# Designing a minibinder for the NrdR ATP-cone domain

The surface this binder covers is a mostly helical patch, edged by loops, where small hydrophobic side chains lie among charged and polar ones. It belongs to the ATP-cone domain of the transcriptional repressor NrdR from Clostridium botulinum.

Target sequence: ILVIKKNMSREYFDRNKIVNGLMKACQKRPVSRKQIEQIANEVERHISNEMLTEVNTDKIGQIIMKNLKKIDEVSYVRFASVYRQFKDINT

Starting 68-residue binder: MSKKEEKEKYKKQIKEDIKSLKNLLEFYKSQKEAGKLGKYISEKGYKEFEKEIEEVIKNLQKKYKEAQ

All structures and outcomes here are computed, and none has been confirmed by experiment. Each candidate is built from and compared with the template, the best design so far. Residues belong to the binder unless labelled as the target's.

## S20E

Is S20E predicted to enhance affinity, reduce it or be neutral?

Result: Affinity-enhancing, as modelled. In helix 1, S20 has no steady partner, whereas the longer, negatively charged glutamate forms a salt bridge with target R78, a likely source of the gain. The S42 backbone also gains a hydrogen bond to target D88. S20E enters the template.

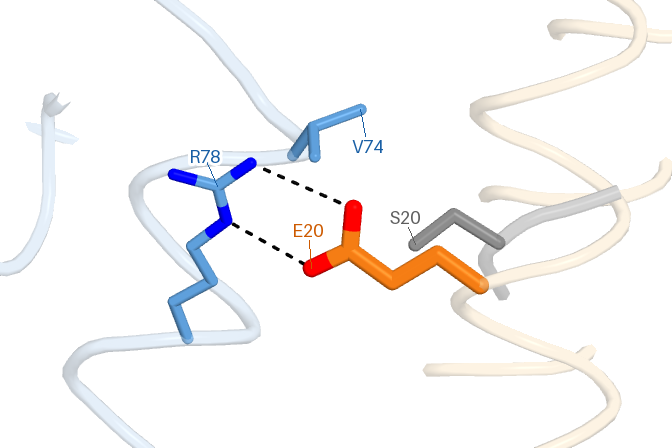
S20E beside target V74 and R78, with the old side chain gray, the new one orange and target residues blue. The close-ups each come from a single predicted structure, whose polar contacts are dashed; some don't hold up in repeat predictions, and the text doesn't count them.

## K29Q + I41M + F49L

Would you estimate that K29Q + I41M + F49L strengthens, weakens or preserves binding?

Result: Preserves it, by this estimate. Position 29 makes no steady contact either way. Loop residue 41 moves from target R84 to D88, while the smaller L49 in helix 3 keeps target A80, S81 and R84 but loses V77. A new salt bridge from E48 to target R84 may compensate. The template stays.

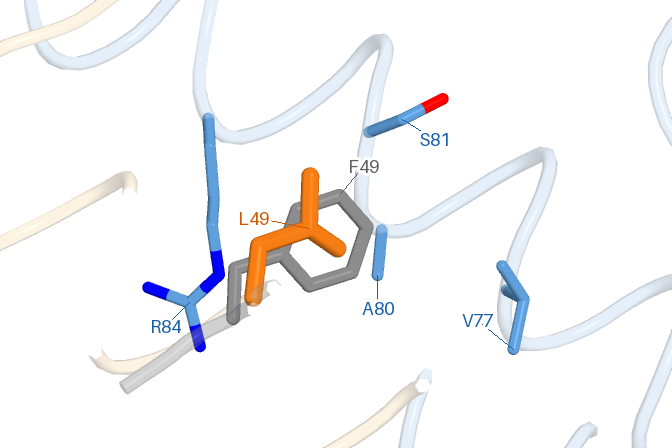
F49L with target V77, A80, S81 and R84.

## Y40S + V56Q + N59R

With Y40S + V56Q + N59R, would the modelled binder hold on more firmly?

Result: No, less firmly in the prediction. S40 in helix 2 hydrogen-bonds to the target backbone, Q56 extends its packing to target Y76 and V77, and R59 turns a hydrogen bond with target E73 into a salt bridge. However, E20 switches from target R78 to R29, and S42 loses its hydrogen bonds to target D88. These disruptions may outweigh the gains, and the candidate is dropped.

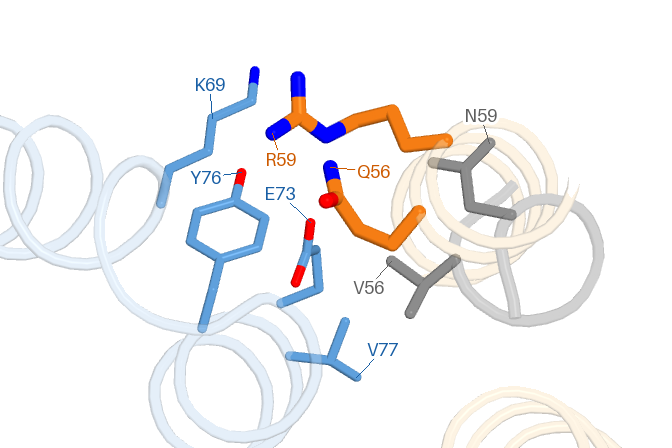
V56Q + N59R with target K69, E73, Y76 and V77.

## I41M

How would you classify the predicted effect of I41M alone?

Result: Neutral, as computed. Flexible methionine rests on target F86, where isoleucine lay against target R84. The binder shifts, gaining Y28 contacts with target S81 but losing the S42 hydrogen bonds to target D88, apparently an even trade. The template is unchanged.

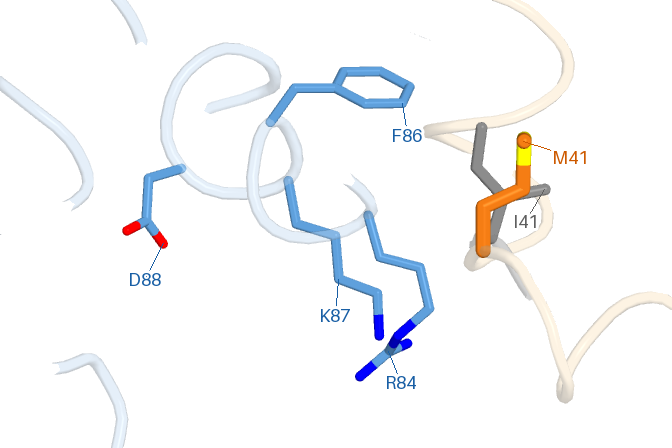
I41M with target R84, F86, K87 and D88.

## I41M + E48I + F49L

Does I41M + E48I + F49L strengthen, weaken or preserve predicted binding?

Result: Strengthens it slightly, by this estimate. In helix 3, E48 has no steady contact, but isoleucine lies against target R84, plausibly along the arginine's hydrocarbon stem. M41 meets target D88, L49 covers target A80 and S81, and E55 gains a salt bridge to target K69. The earlier neutral candidates point toward E48I, although it is never tested alone. All three substitutions carry forward.

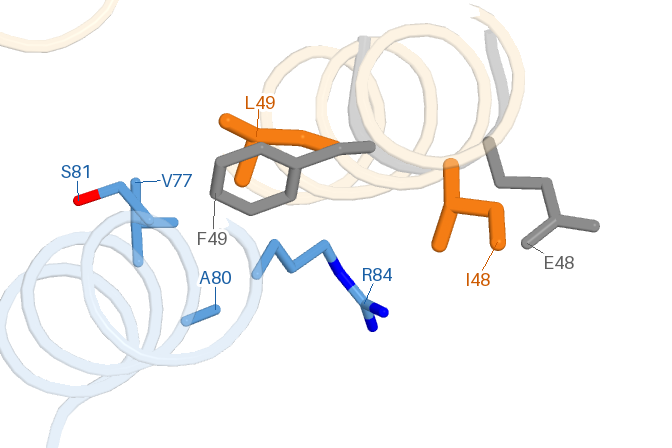
E48I + F49L with target V77, A80, S81 and R84.

## D17W + M41K + G45N

Would D17W + M41K + G45N give a firmer predicted hold?

Result: No, a far weaker one is predicted, and the binder cannot be placed reliably. Tryptophan removes the helix 1 charge that pairs with target R29, while lysine and asparagine add charge and bulk, respectively, near target D88. Any of these could be responsible, and none is kept.

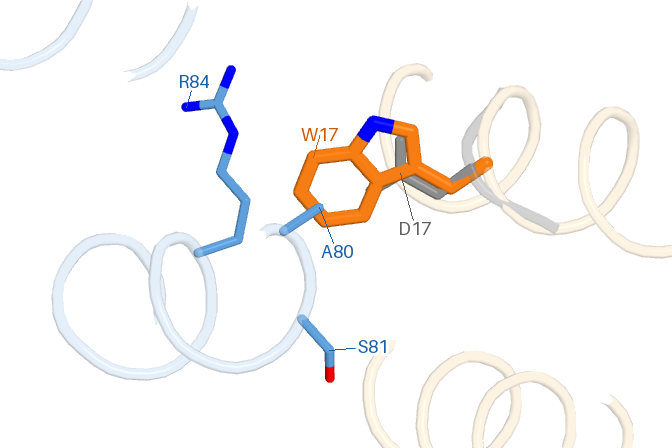
D17W with target A80, S81 and R84, the old binder overlaid on the new pose.

## D17M + I48E + I53W

Should D17M + I48E + I53W be expected to enhance affinity, reduce it or be neutral?

Result: Strongly affinity-reducing in the prediction, with no trustworthy pose. The acid facing target R29 is again removed, I48 reverts to glutamate, and tryptophan may crowd the spot where I53, in helix 3, meets target V77. Both large losses involve D17, which suggests its importance without proving it. The template stands.

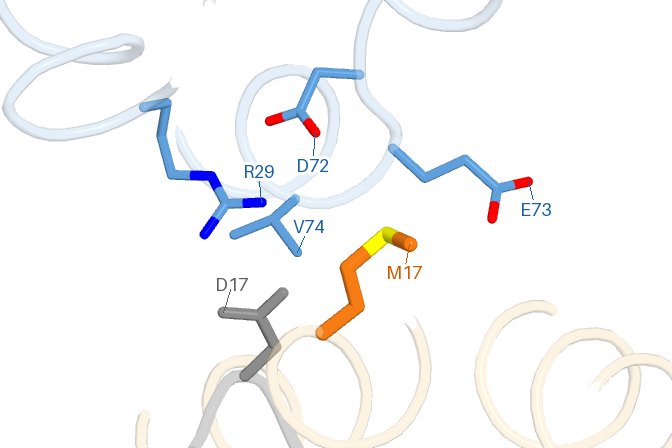
D17M with target R29, D72, E73 and V74.

## Y28H + S42Y + E55W

What is your estimate for Y28H + S42Y + E55W: stronger, weaker or preserved binding?

Result: Weaker, by this estimate. Position 28 in helix 1 still only grazes target S81. Y42 lies against target D88 and I89, but one hydrogen bond to the target backbone replaces serine's backbone and side-chain bonds. W55 touches target K69 without the former salt bridge. Lost polar pairing may explain the decline, and the candidate is set aside.

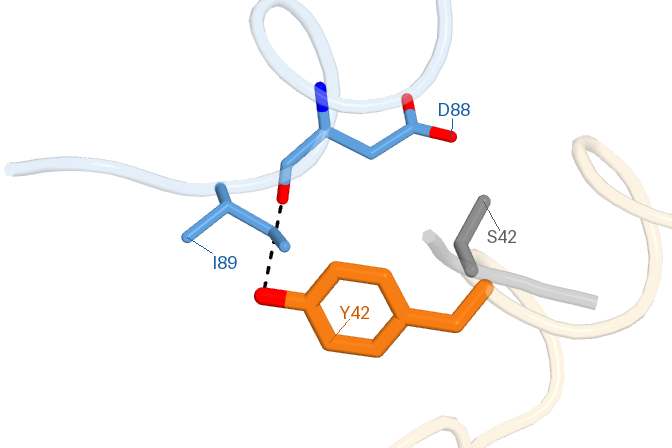
S42Y with target D88 and I89.

## E52K

Would E52K tighten the modelled grip?

Result: No, it is predicted to be about as firm as before. Lysine in helix 3 still hydrogen-bonds to target Y76, but puts a like charge beside target R84 in place of a salt bridge. New contacts, including E20 with target R29, may offset that cost. The template retains E52.

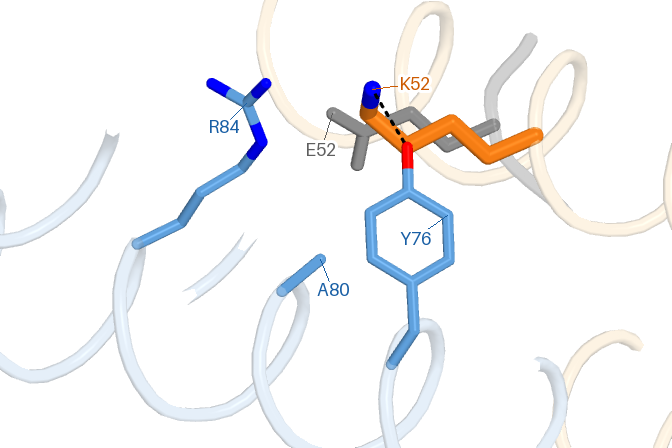
E52K with target Y76, A80 and R84.

## Y40V + L49W + E52F

Is Y40V + L49W + E52F enhancing, reducing or neutral for computed affinity?

Result: Neutral, as modelled. V40 keeps the contact with target Q85, and both new aromatic rings reach target Y76 and V77. Meanwhile, the binder shifts, position 52 loses its salt bridge to target R84, and M41 leaves target D88. The broader packing seems only to balance these losses, so nothing carries forward.

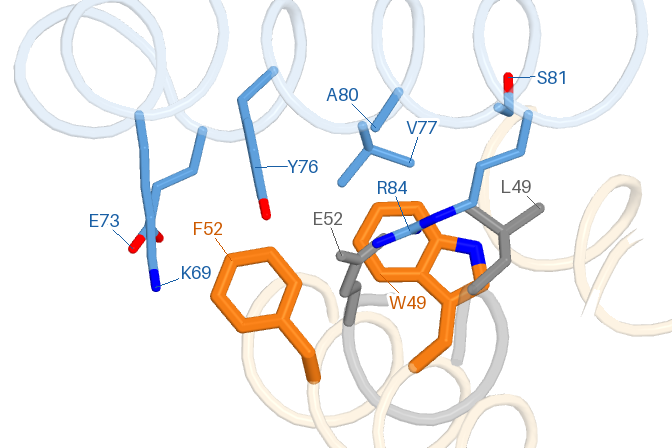
L49W + E52F with target K69, E73, Y76, V77, A80, S81 and R84.

## S42H

Do you expect S42H to strengthen, weaken or preserve binding?

Result: Strengthens it, by this estimate. The loop serine's hydrogen bonds to target D88 give way to histidine packing against target F86, and M41 moves onto target Q85. The ring may fit this edge of the site better, though the contacts alone do not show why the trade pays. S42H joins the template.

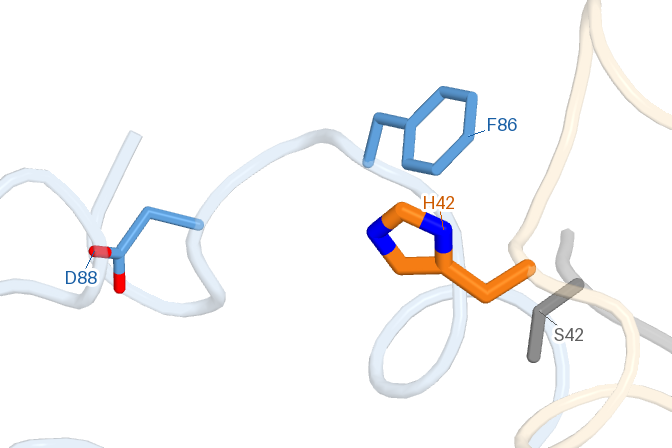
S42H with target F86 and D88.

## G45S

With G45S, is the binder predicted to hold on more firmly?

Result: Yes, slightly more firmly in the model. Glycine in helix 3 only brushes target R84, whereas serine supplies a hydroxyl and hydrogen-bonds to target D88, probably explaining the gain. M41 and H42 also settle onto that aspartate, with H42 leaving target F86. The substitution is kept.

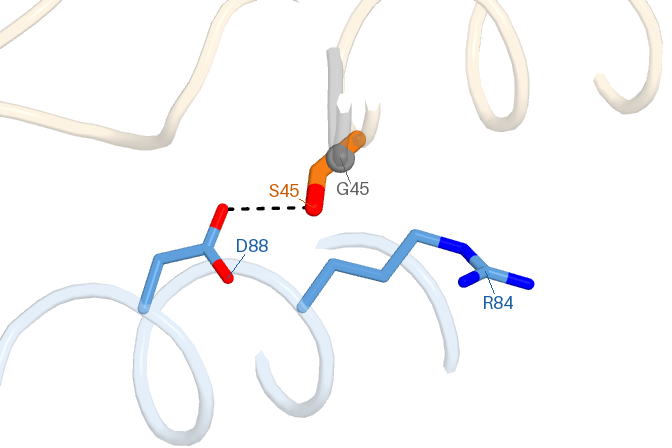
G45S with target R84 and D88.

## Y40Q + L49Q + K63H

How would you classify the predicted affinity effect of Y40Q + L49Q + K63H?

Result: Strongly reducing, as computed. Position 40 loses target Q85, and position 63 loses its faint touch on target E73. Q49 hydrogen-bonds to target V77, S81 and R84, but burying a polar amide may cost more than those bonds repay. The causes cannot be separated, and the template stays.

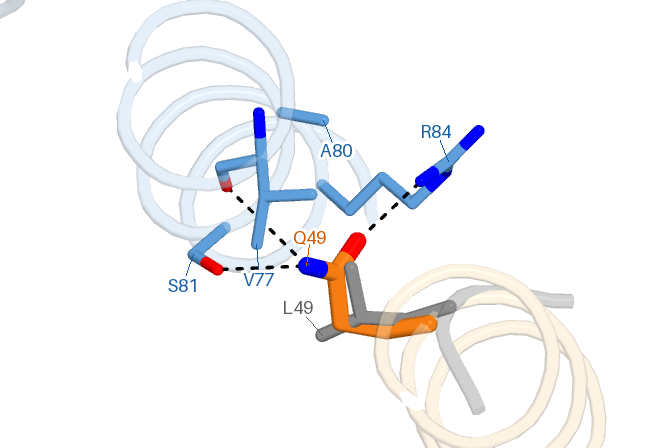
L49Q with target V77, A80, S81 and R84.

## S45Q

Does S45Q strengthen, weaken or preserve modelled binding?

Result: Preserves it, by this estimate. The longer glutamine exchanges a hydrogen bond to target D88 for one to target R84 and also touches target K87. Either polar contact appears to serve, and S45 remains.

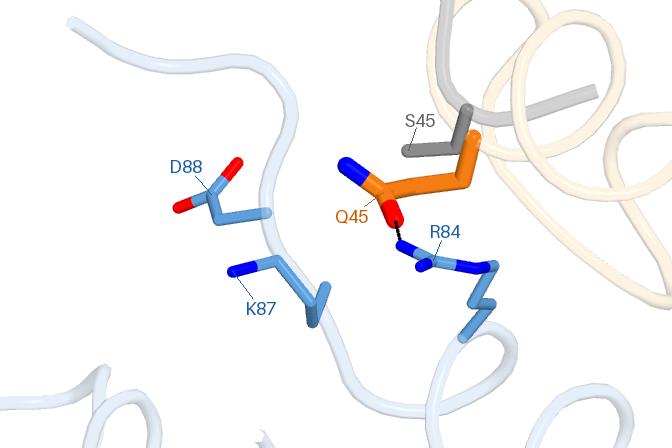
S45Q with target R84, K87 and D88.

## I53M

Would I53M make the predicted hold firmer?

Result: No, about as firm as before in the model. Both hydrophobic side chains sit against target V77, suggesting some freedom of shape here. The template keeps I53.

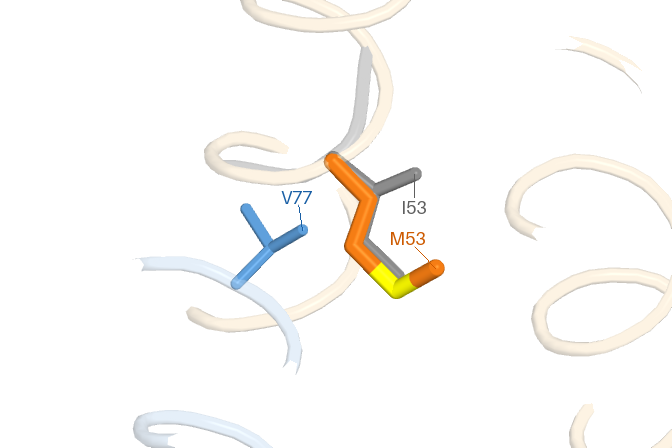
I53M with target V77.

## N59H

Is N59H predicted to enhance affinity, reduce it or be neutral?

Result: Neutral, as modelled. Histidine reproduces asparagine's hydrogen bond and packing with target E73. Losses elsewhere, including the E55 salt bridge to target K69, have little apparent effect. N59 stays.

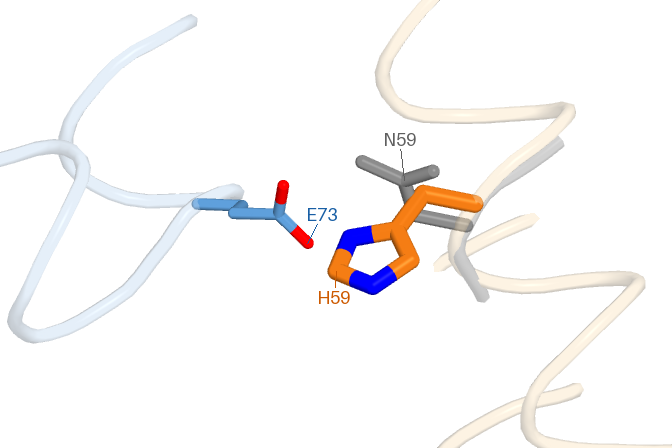
N59H with target E73.

## What the target wants from a binder

The best design carries S20E + I41M + S42H + G45S + E48I + F49L and is predicted to bind far better than the start, with a confidently modelled interface.

Final sequence: MSKKEEKEKYKKQIKEDIKELKNLLEFYKSQKEAGKLGKYMHEKSYKILEKEIEEVIKNLQKKYKEAQ

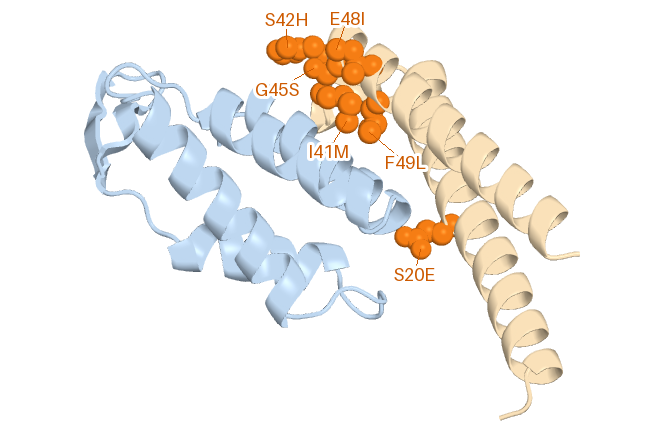
The whole final complex, with the target pale blue, the binder pale orange and side chains that differ from the start as orange spheres.

The predictions favor a hydrophobic center, with L21, L49, I53 and V56 covering the target helix around V77 and A80, and I48 against target R84. Around it, they favor acids facing the target's basic residues: D17 with target R29 and, best supported, E20 with target R78. The salt bridges from E52 and E55 appear more dispensable. A hydrogen-bonding side chain at 59 suits target E73, while near target D88 the preference is for histidine at 42 and a polar side chain at 45.

The predictions caution against removing the acid at 17 or putting glutamine in the hydrophobic center, although that evidence comes from combined substitutions. Extra aromatic bulk or hydrogen bonds bring no dependable predicted gain when existing contacts are lost in exchange.